The target is a carboxypeptidase regulatory-like domain-containing protein from Ralstonia solanacearum, possibly just one domain of it. The site is a face of strands bordered by loops, mixing charged, polar and hydrophobic side chains.

Target sequence: MLAALTCTAYPQGEDSPMNDAPLRGGTATKQNATLVVIVLGNHHPIVNADVQVSATVLSSEPQDLHRMTDANGRASFASIATGAFTVRVIATGWKTTKPHTTLNAGDNQLIIELEAEASQPR

Starting sequence of the 72-residue minibinder: SIRARQRREMLALLRELKRRGANPQEVANYEAAYRENFPGAEQGEDERPMTAEEIEDNRHIIRTLREMLRAV

The two are predicted to dock like this:
């Protein structure tokens, strides 16, 4: 009996075949999406709006990114994952909105039209 | 109640951001969100329950405010 299985170091290393699927089984990281969020209100770009982008599905690891829009109403995010996201837009004078979107690999664009807050909360 | 806790935490963060001179435009954005999310604050507490989505939304806002405070 022998043989001990005690190979001290099970040399594992030999990757044979398999697949090492190694990517750890992961669903590989597909951090190859780019998102440009364009924020409009009343037909004009909204500057200095806060845009927060959060992944909806990746539970245990929140990926909250946030940026303020520039003078053209745009906030850009590069190298983010694909999948389902929630985008929150917060700007003084406008109602906060929280659309959901799905990002694909490559370039994505989301145009968000805000509703004016003063327009009547009655 | 969780509504009262989130409201008080958000208000405290906003006051501290103003006191430390954080970007006033950004602070104003979140002050407006505070009023939108807690419209009964002026009348005192409320017993109105919050949905899970509202609770989670407020958590994201609070996390962002905390990040802003660390950057100041």
């Amino acid at each position: 009996m022998l043989a001990a299985l005690t190979c001290t170091a099970y040399p594992q290393g030999e990757d044979s075949p398999m697949n090492d699927a190694p990517l750890r089984g992961g669903t590989a990281t597909k951090q190859n999406a780019t998102l440009v969020v364009i924020v409009l209100g009343n037909h004009h770009p909204i500057v200095n709006a806060d845009v927060q982008v959060s992944a909806t599905v990746l539970s245990s690891e929140p990926q909250d990114l946030h940026r303020m829009t520039d003078a053209n109403g745009r906030a850009s995010f590069a190298s983010i994952a694909t999948g389902a996201f929630t985008v929150r837009v917060i700007a003084t004078g406008w109602k906060t909105t929280k659309p959901h979107t799905t990002l694909n690999a490559g370039d994505n664009q989301l145009i968000i039209e805000l509703e004016a807050e003063a327009s009547q909360p009655r | 109640s969780i509504r009262a806790r989130q409201r008080r935490e958000m208000l405290a963060l906003l006051r501290e951001l103003k006191r430390r001179g954080a970007n006033p435009q950004e602070v104003a954005n979140y002050e407006a969100a505070y009023r939108e999310n807690f419209p009964g604050a002026e009348q005192g507490e409320d017993e109105r329950p919050m949905t899970a989505e509202e609770i989670e939304d407020n958590r994201h806002i609070i996390r962002t405010l905390r990040e802003m405070l660390r950057a100041v």

The binder meets the site with its second and third helices. Every structure and binding change here is a computational prediction, not an observation. Each mutant is built from, and compared with, the incumbent, the best design so far.

## Positions 29, 33 and 61

What do N29H, A33V and I61V do together? The modelled interface deteriorates sharply, leaving no reliable placement for the binder. Its Asn29 had hydrogen-bonded to the target's Thr92 and Asn48 backbone, while Ala33 and, faintly, Ile61 met target Ile90. Histidine may not reproduce those bonds, but the three mutations cannot be separated.

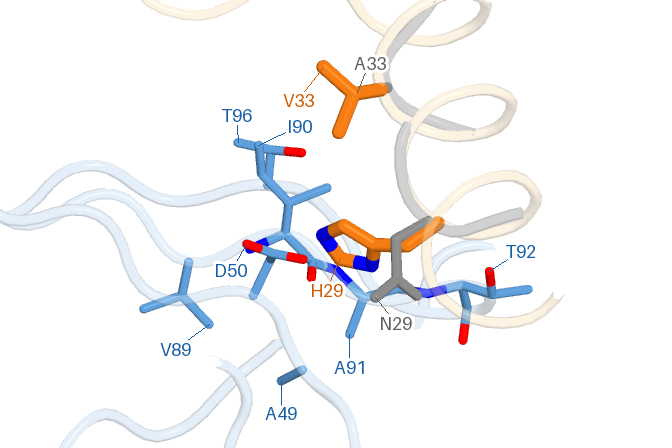
N29H and A33V laid onto the earlier pose near Ile90 and Thr92, with old side chains gray, new ones orange and target residues blue. The close-ups each come from a single predicted structure, whose polar contacts are dashed; the description keeps to bonds found in a majority of the models.

## Positions 5 and 11

How about R5E and L11A in the first helix? Predicted affinity hardly moves. Neither position touches the target consistently, before or after, and small contact losses at binder Gln25 and Glu36 seem to cost little.

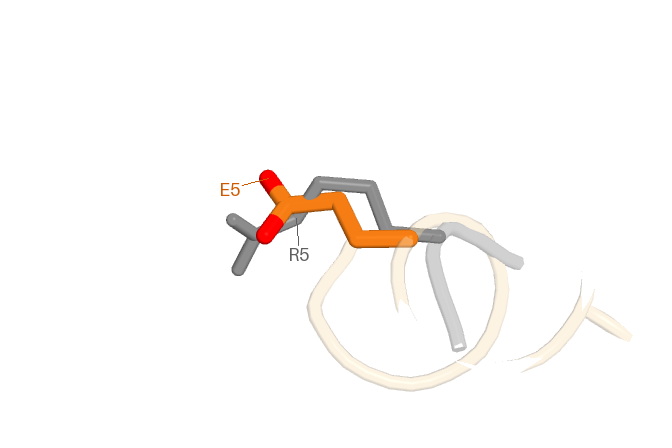
R5E, with no target residue close enough to draw.

## Positions 29 and 63

What follows from N29D with R63A? Computed binding goes down steeply, and no dependable pose emerges. Binder Arg63 gives up a salt bridge to target Asp64. Aspartate at 29, unlike asparagine, cannot donate side-chain hydrogen bonds to the target's backbone. Either change could be responsible at this stage.

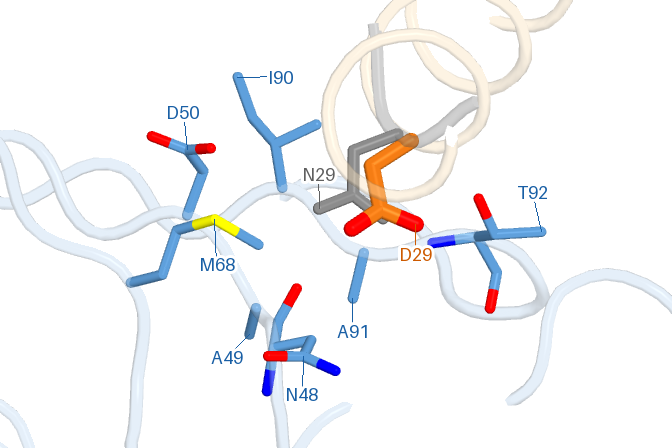
N29D laid onto the earlier pose near Asn48, Asp50 and Thr92.

## Positions 60, 63 and 67

Suppose R63A comes with H60Q and E67S instead? This mutant falls far behind in the prediction, with its docking uncertain. Binder His60 had hydrogen-bonded to target Asp64 and lain against Arg88, whereas Glu67 only grazed target His66. Both binder partners of Asp64 change at once.

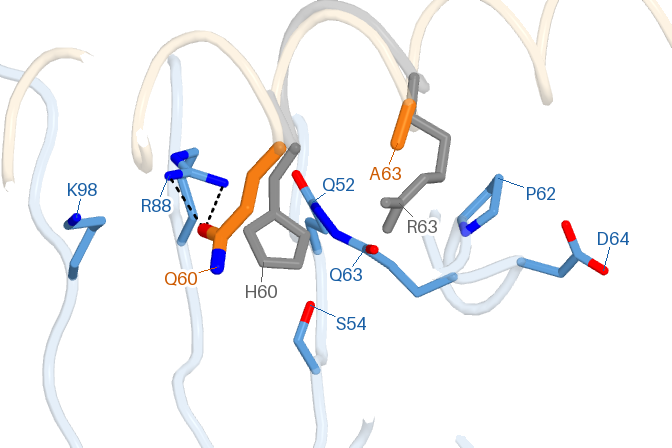
H60Q and R63A near Gln52, Asp64 and Arg88.

## Positions 23, 32 and 57

Where do N23P, A32M and D57E lead? The mutant is expected to be a much weaker binder and has no trustworthy pose. Binder Asn23 and Ala32 only brushed the target, but Asp57 formed a salt bridge with target Arg88. Altered loop shape, extra bulk or a longer acid could each matter.

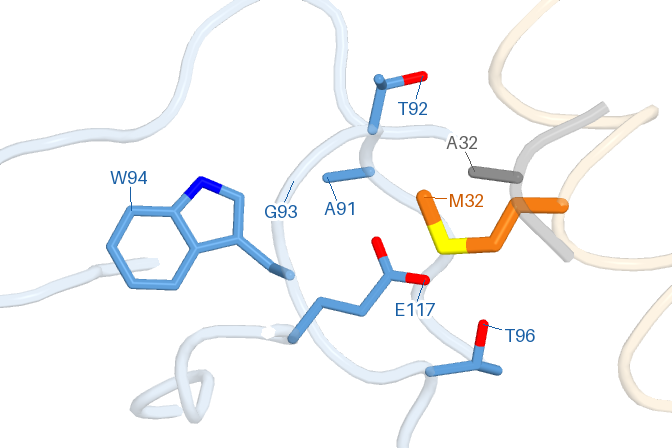
A32M near Thr92, Trp94 and Thr96.

## Position 63

What does R63A do alone? Predicted affinity increases greatly, and this mutant becomes the incumbent. Alanine loses the salt bridge to target Asp64 and makes no lasting contact, so the contacts do not explain the gain. The earlier losses involving R63A now point to its companions: N29D in one case, H60Q or E67S in the other.

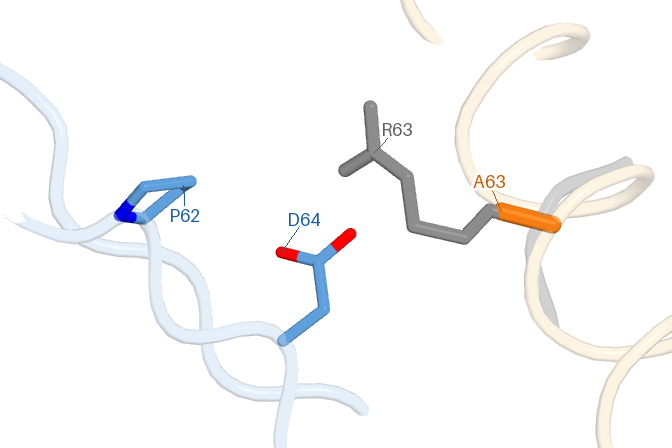
R63A beside Pro62 and Asp64.

## Positions 33 and 60

With Ala63 in place, how do A33V and H60F fare? Computed binding drops heavily, and the model cannot seat the binder with confidence. Its His60 had hydrogen-bonded to target Ser54 and Asp64, which a phenylalanine side chain cannot do. Valine at 33, near target Ile90, may share the blame.

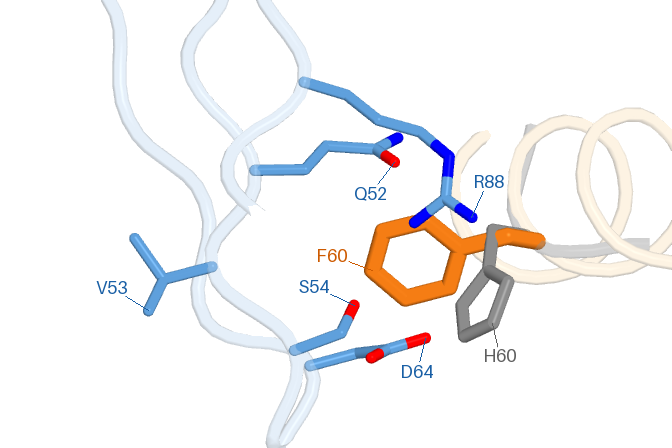
H60F laid onto the earlier pose near Ser54, Asp64 and Arg88.

## Positions 29 and 60

What about two aromatic rings, N29F and H60Y? The modelled interface deteriorates badly, with no credible pose. Both original binder residues are compact hydrogen-bonders, Asn29 at target Asn48 and Thr92, His60 at Ser54 and Asp64. Larger rings plausibly disrupt these arrangements, though either mutation might suffice.

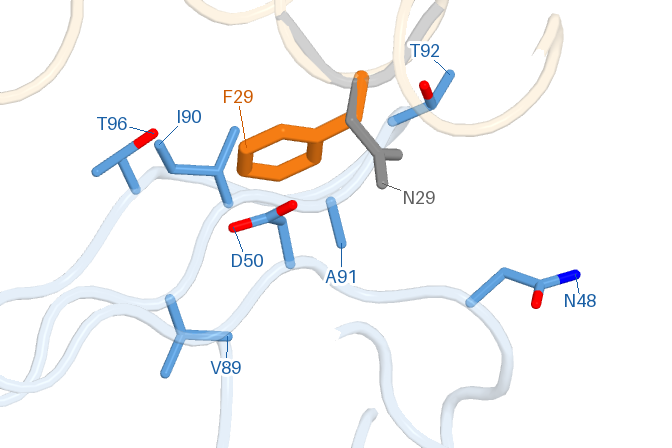
N29F laid onto the earlier pose near Asn48, Ile90 and Thr92.

## Positions 26 and 67

What changes with E26I and E67D? The mutant comes out about level in the prediction and is not kept. Binder Ile26 retains contact with target Met68 while removing a negative charge near Asp50, and Asp67 preserves a hydrogen bond to target His66. Relieving that apparent repulsion brings no evident net benefit.

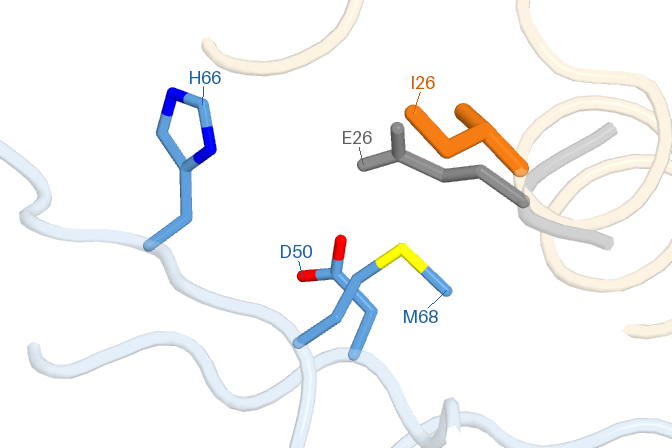
E26I near Asp50, His66 and Met68.

## Positions 36 and 67

And E36L with E67K? Predicted affinity decreases. Binder Glu36 had hydrogen-bonded to target Thr96, including its backbone, whereas leucine merely rests against Glu117. Lys67 trades a hydrogen bond to target His66 for one to the Asp64 backbone. The lost Thr96 bonds are a likely cause, though not an isolated one.

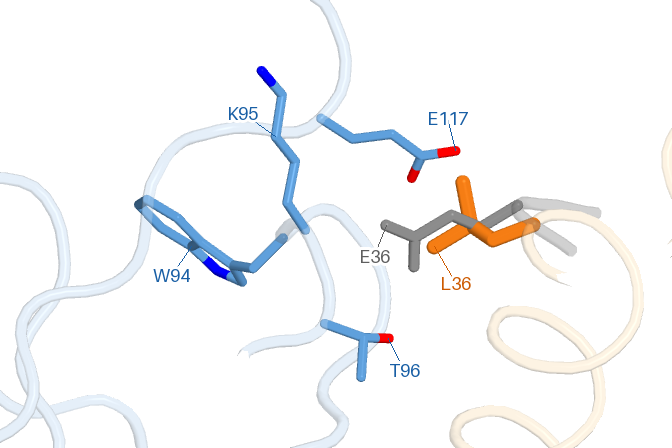
E36L near Thr96 and Glu117.

## Positions 61 and 67

How does I61L combine with E67M? A far weaker binder is expected, and its placement is unresolved. Binder Ile61 only skimmed target Gln52 and Ile90, and methionine gives up Glu67's hydrogen bond to target His66. These modest contacts do not readily explain so large a loss.

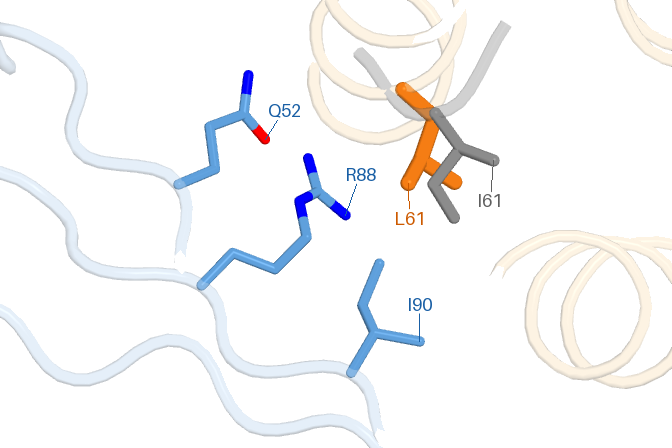
I61L near Gln52, Arg88 and Ile90.

## Position 56

Does E56M make a difference? Computed binding stays about the same, so the incumbent stands. Binder Glu56 had no regular partner; methionine reaches target Leu58, and binder Arg66 gains a salt bridge to target Glu61. New contacts need not add up to a better design.

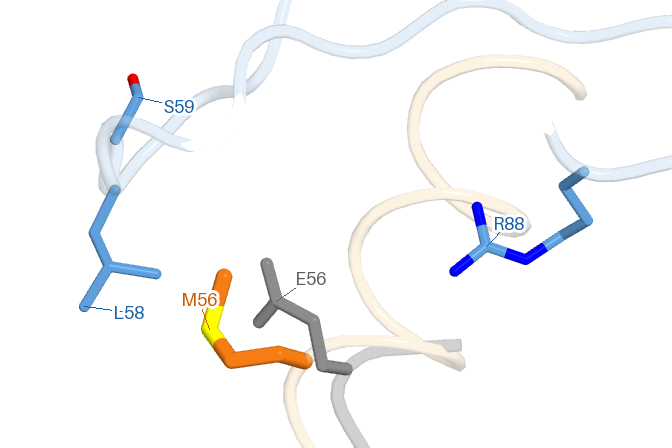
E56M near Leu58, Ser59 and Arg88.

## Positions 36 and 56

What comes of E36Q with E56D? The modelled interface improves, and both mutations join the incumbent. Binder Gln36 keeps the Thr96 hydrogen bonds, adds one to the target's Trp94 backbone, and touches Lys95 and Glu117. A neutral amide can both donate and accept, and avoids repelling Glu117. Since Asp56 stays clear of the target, Gln36 is the likelier contributor.

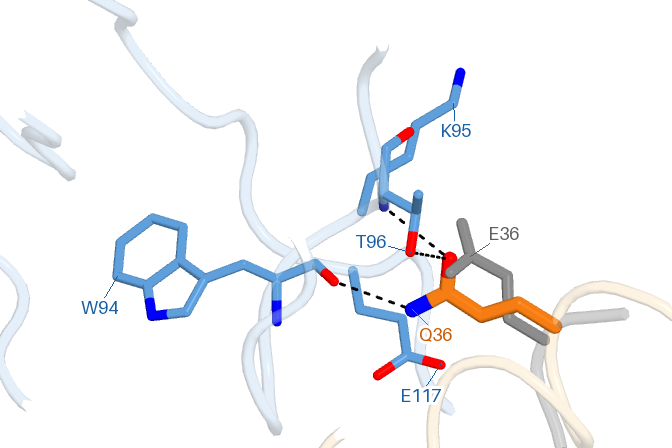
E36Q among Trp94, Lys95, Thr96 and Glu117.

## Position 67

What does E67K do by itself? Predicted affinity is essentially unchanged, and the mutation is not retained. Lysine replaces fleeting contacts with a hydrogen bond to the target's Asp64 backbone. This tolerance strengthens the suspicion that E36L caused the earlier decrease.

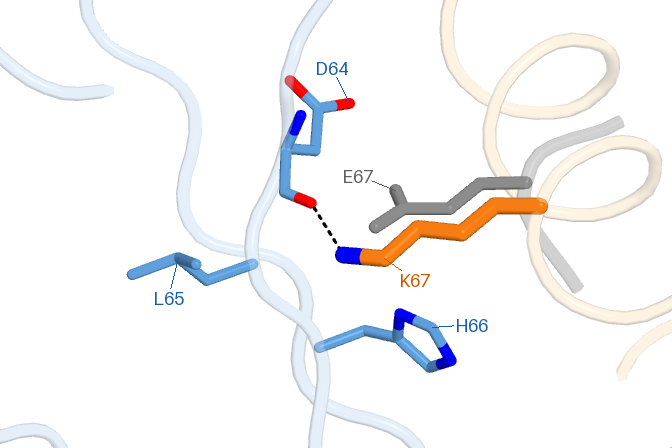
E67K near Asp64, Leu65 and His66.

## Positions 26 and 30

What if E26I accompanies Y30W? The mutant comes out far behind in the prediction. Binder Trp30 spreads across target Asp50, Gln52, Arg88 and Ile90 but lacks tyrosine's hydrogen bond to Asp50. The salt bridge from binder Glu53 to target Lys98 also disappears. Ile26 again touches Met68 and was tolerated earlier, so tryptophan is the main suspect.

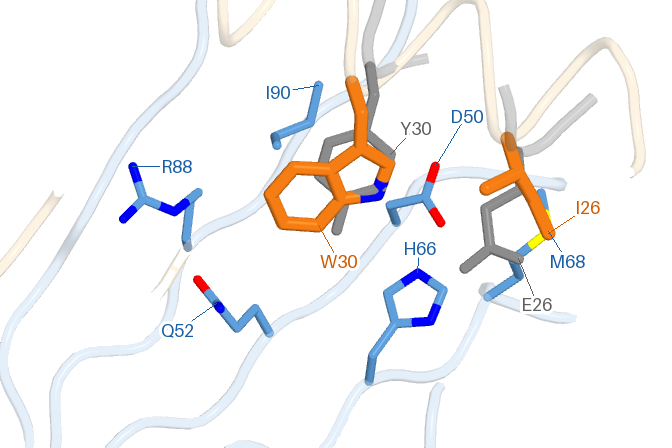
Y30W and E26I near Asp50, Met68, Arg88 and Ile90.

## Position 60

How does H60Q fare alone? Computed binding goes down a long way. Glutamine hydrogen-bonds to target Arg88 but abandons histidine's bond to Asp64 and its contact with Pro62. Binder Glu53 loses target Lys98 too. Polarity alone seems insufficient: histidine's particular shape and bonding geometry probably help position the third helix.

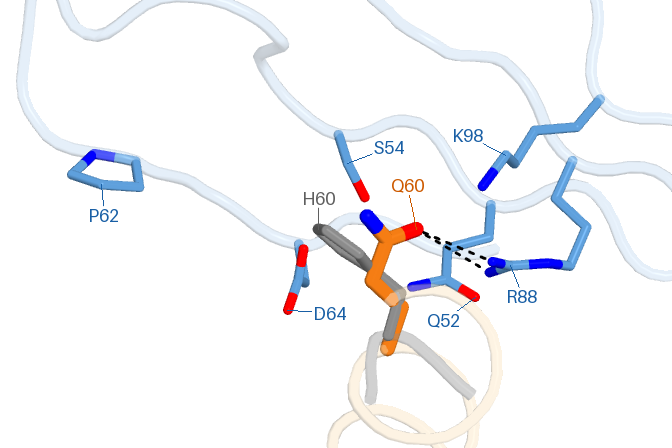
H60Q near Pro62, Asp64 and Arg88.

## Positions 33, 47 and 67

What results from A33F, E47D and E67Q? The mutant is expected to be a stronger binder and replaces the incumbent. Binder Phe33 extends alanine's contact with target Ile90 to Thr96. Loop residue Asp47 stays off the target, and Gln67 only brushes it. Better coverage by the ring is a plausible explanation, although no mutant isolates it.

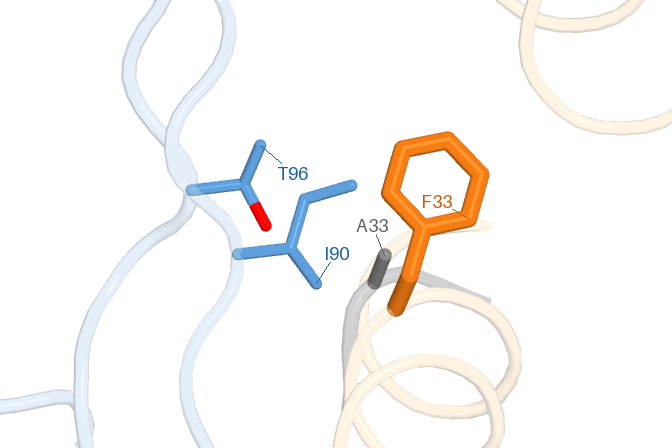
A33F against Ile90 and Thr96.

## What the target wants

This last incumbent is the best overall, carrying A33F, E36Q, E47D, E56D, R63A and E67Q. It comes out far ahead of the start in the prediction, with a confidently modelled interface.

Final sequence: SIRARQRREMLALLRELKRRGANPQEVANYEAFYRQNFPGAEQGEDDRPMTAEEIDDNRHIIATLRQMLRAV

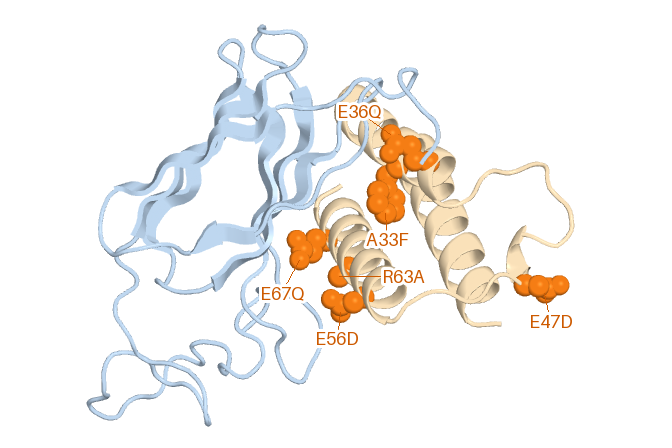
The final complex, with the target pale blue, the binder pale orange and side chains that differ from the start as orange spheres.

On the binder's second helix, the predictions favor Asn29 bonding to target Thr92 and the Asn48 backbone, Tyr30 bonding to Asp50, and an amide at 36 for the Trp94 backbone and Thr96. Phenylalanine at 33 appears to suit Ile90 and Thr96.

On the third helix, they favor His60 against target Asp64 and a small alanine at 63 beside Pro62. The final model also pairs binder acids Glu53 and Asp57 with the target's Lys98 and Arg88 patch, and binder Thr64 with Gln52, though none was tested alone. Positions 26, 56 and 67 tolerate some variety.

The predictions argue against replacing Asn29 or His60, keeping arginine at 63, and probably tryptophan at 30 or leucine at 36. Valine at 33 and changes at 61 appear only in mutants that fell far behind, always with other mutations, so their own effects remain uncertain.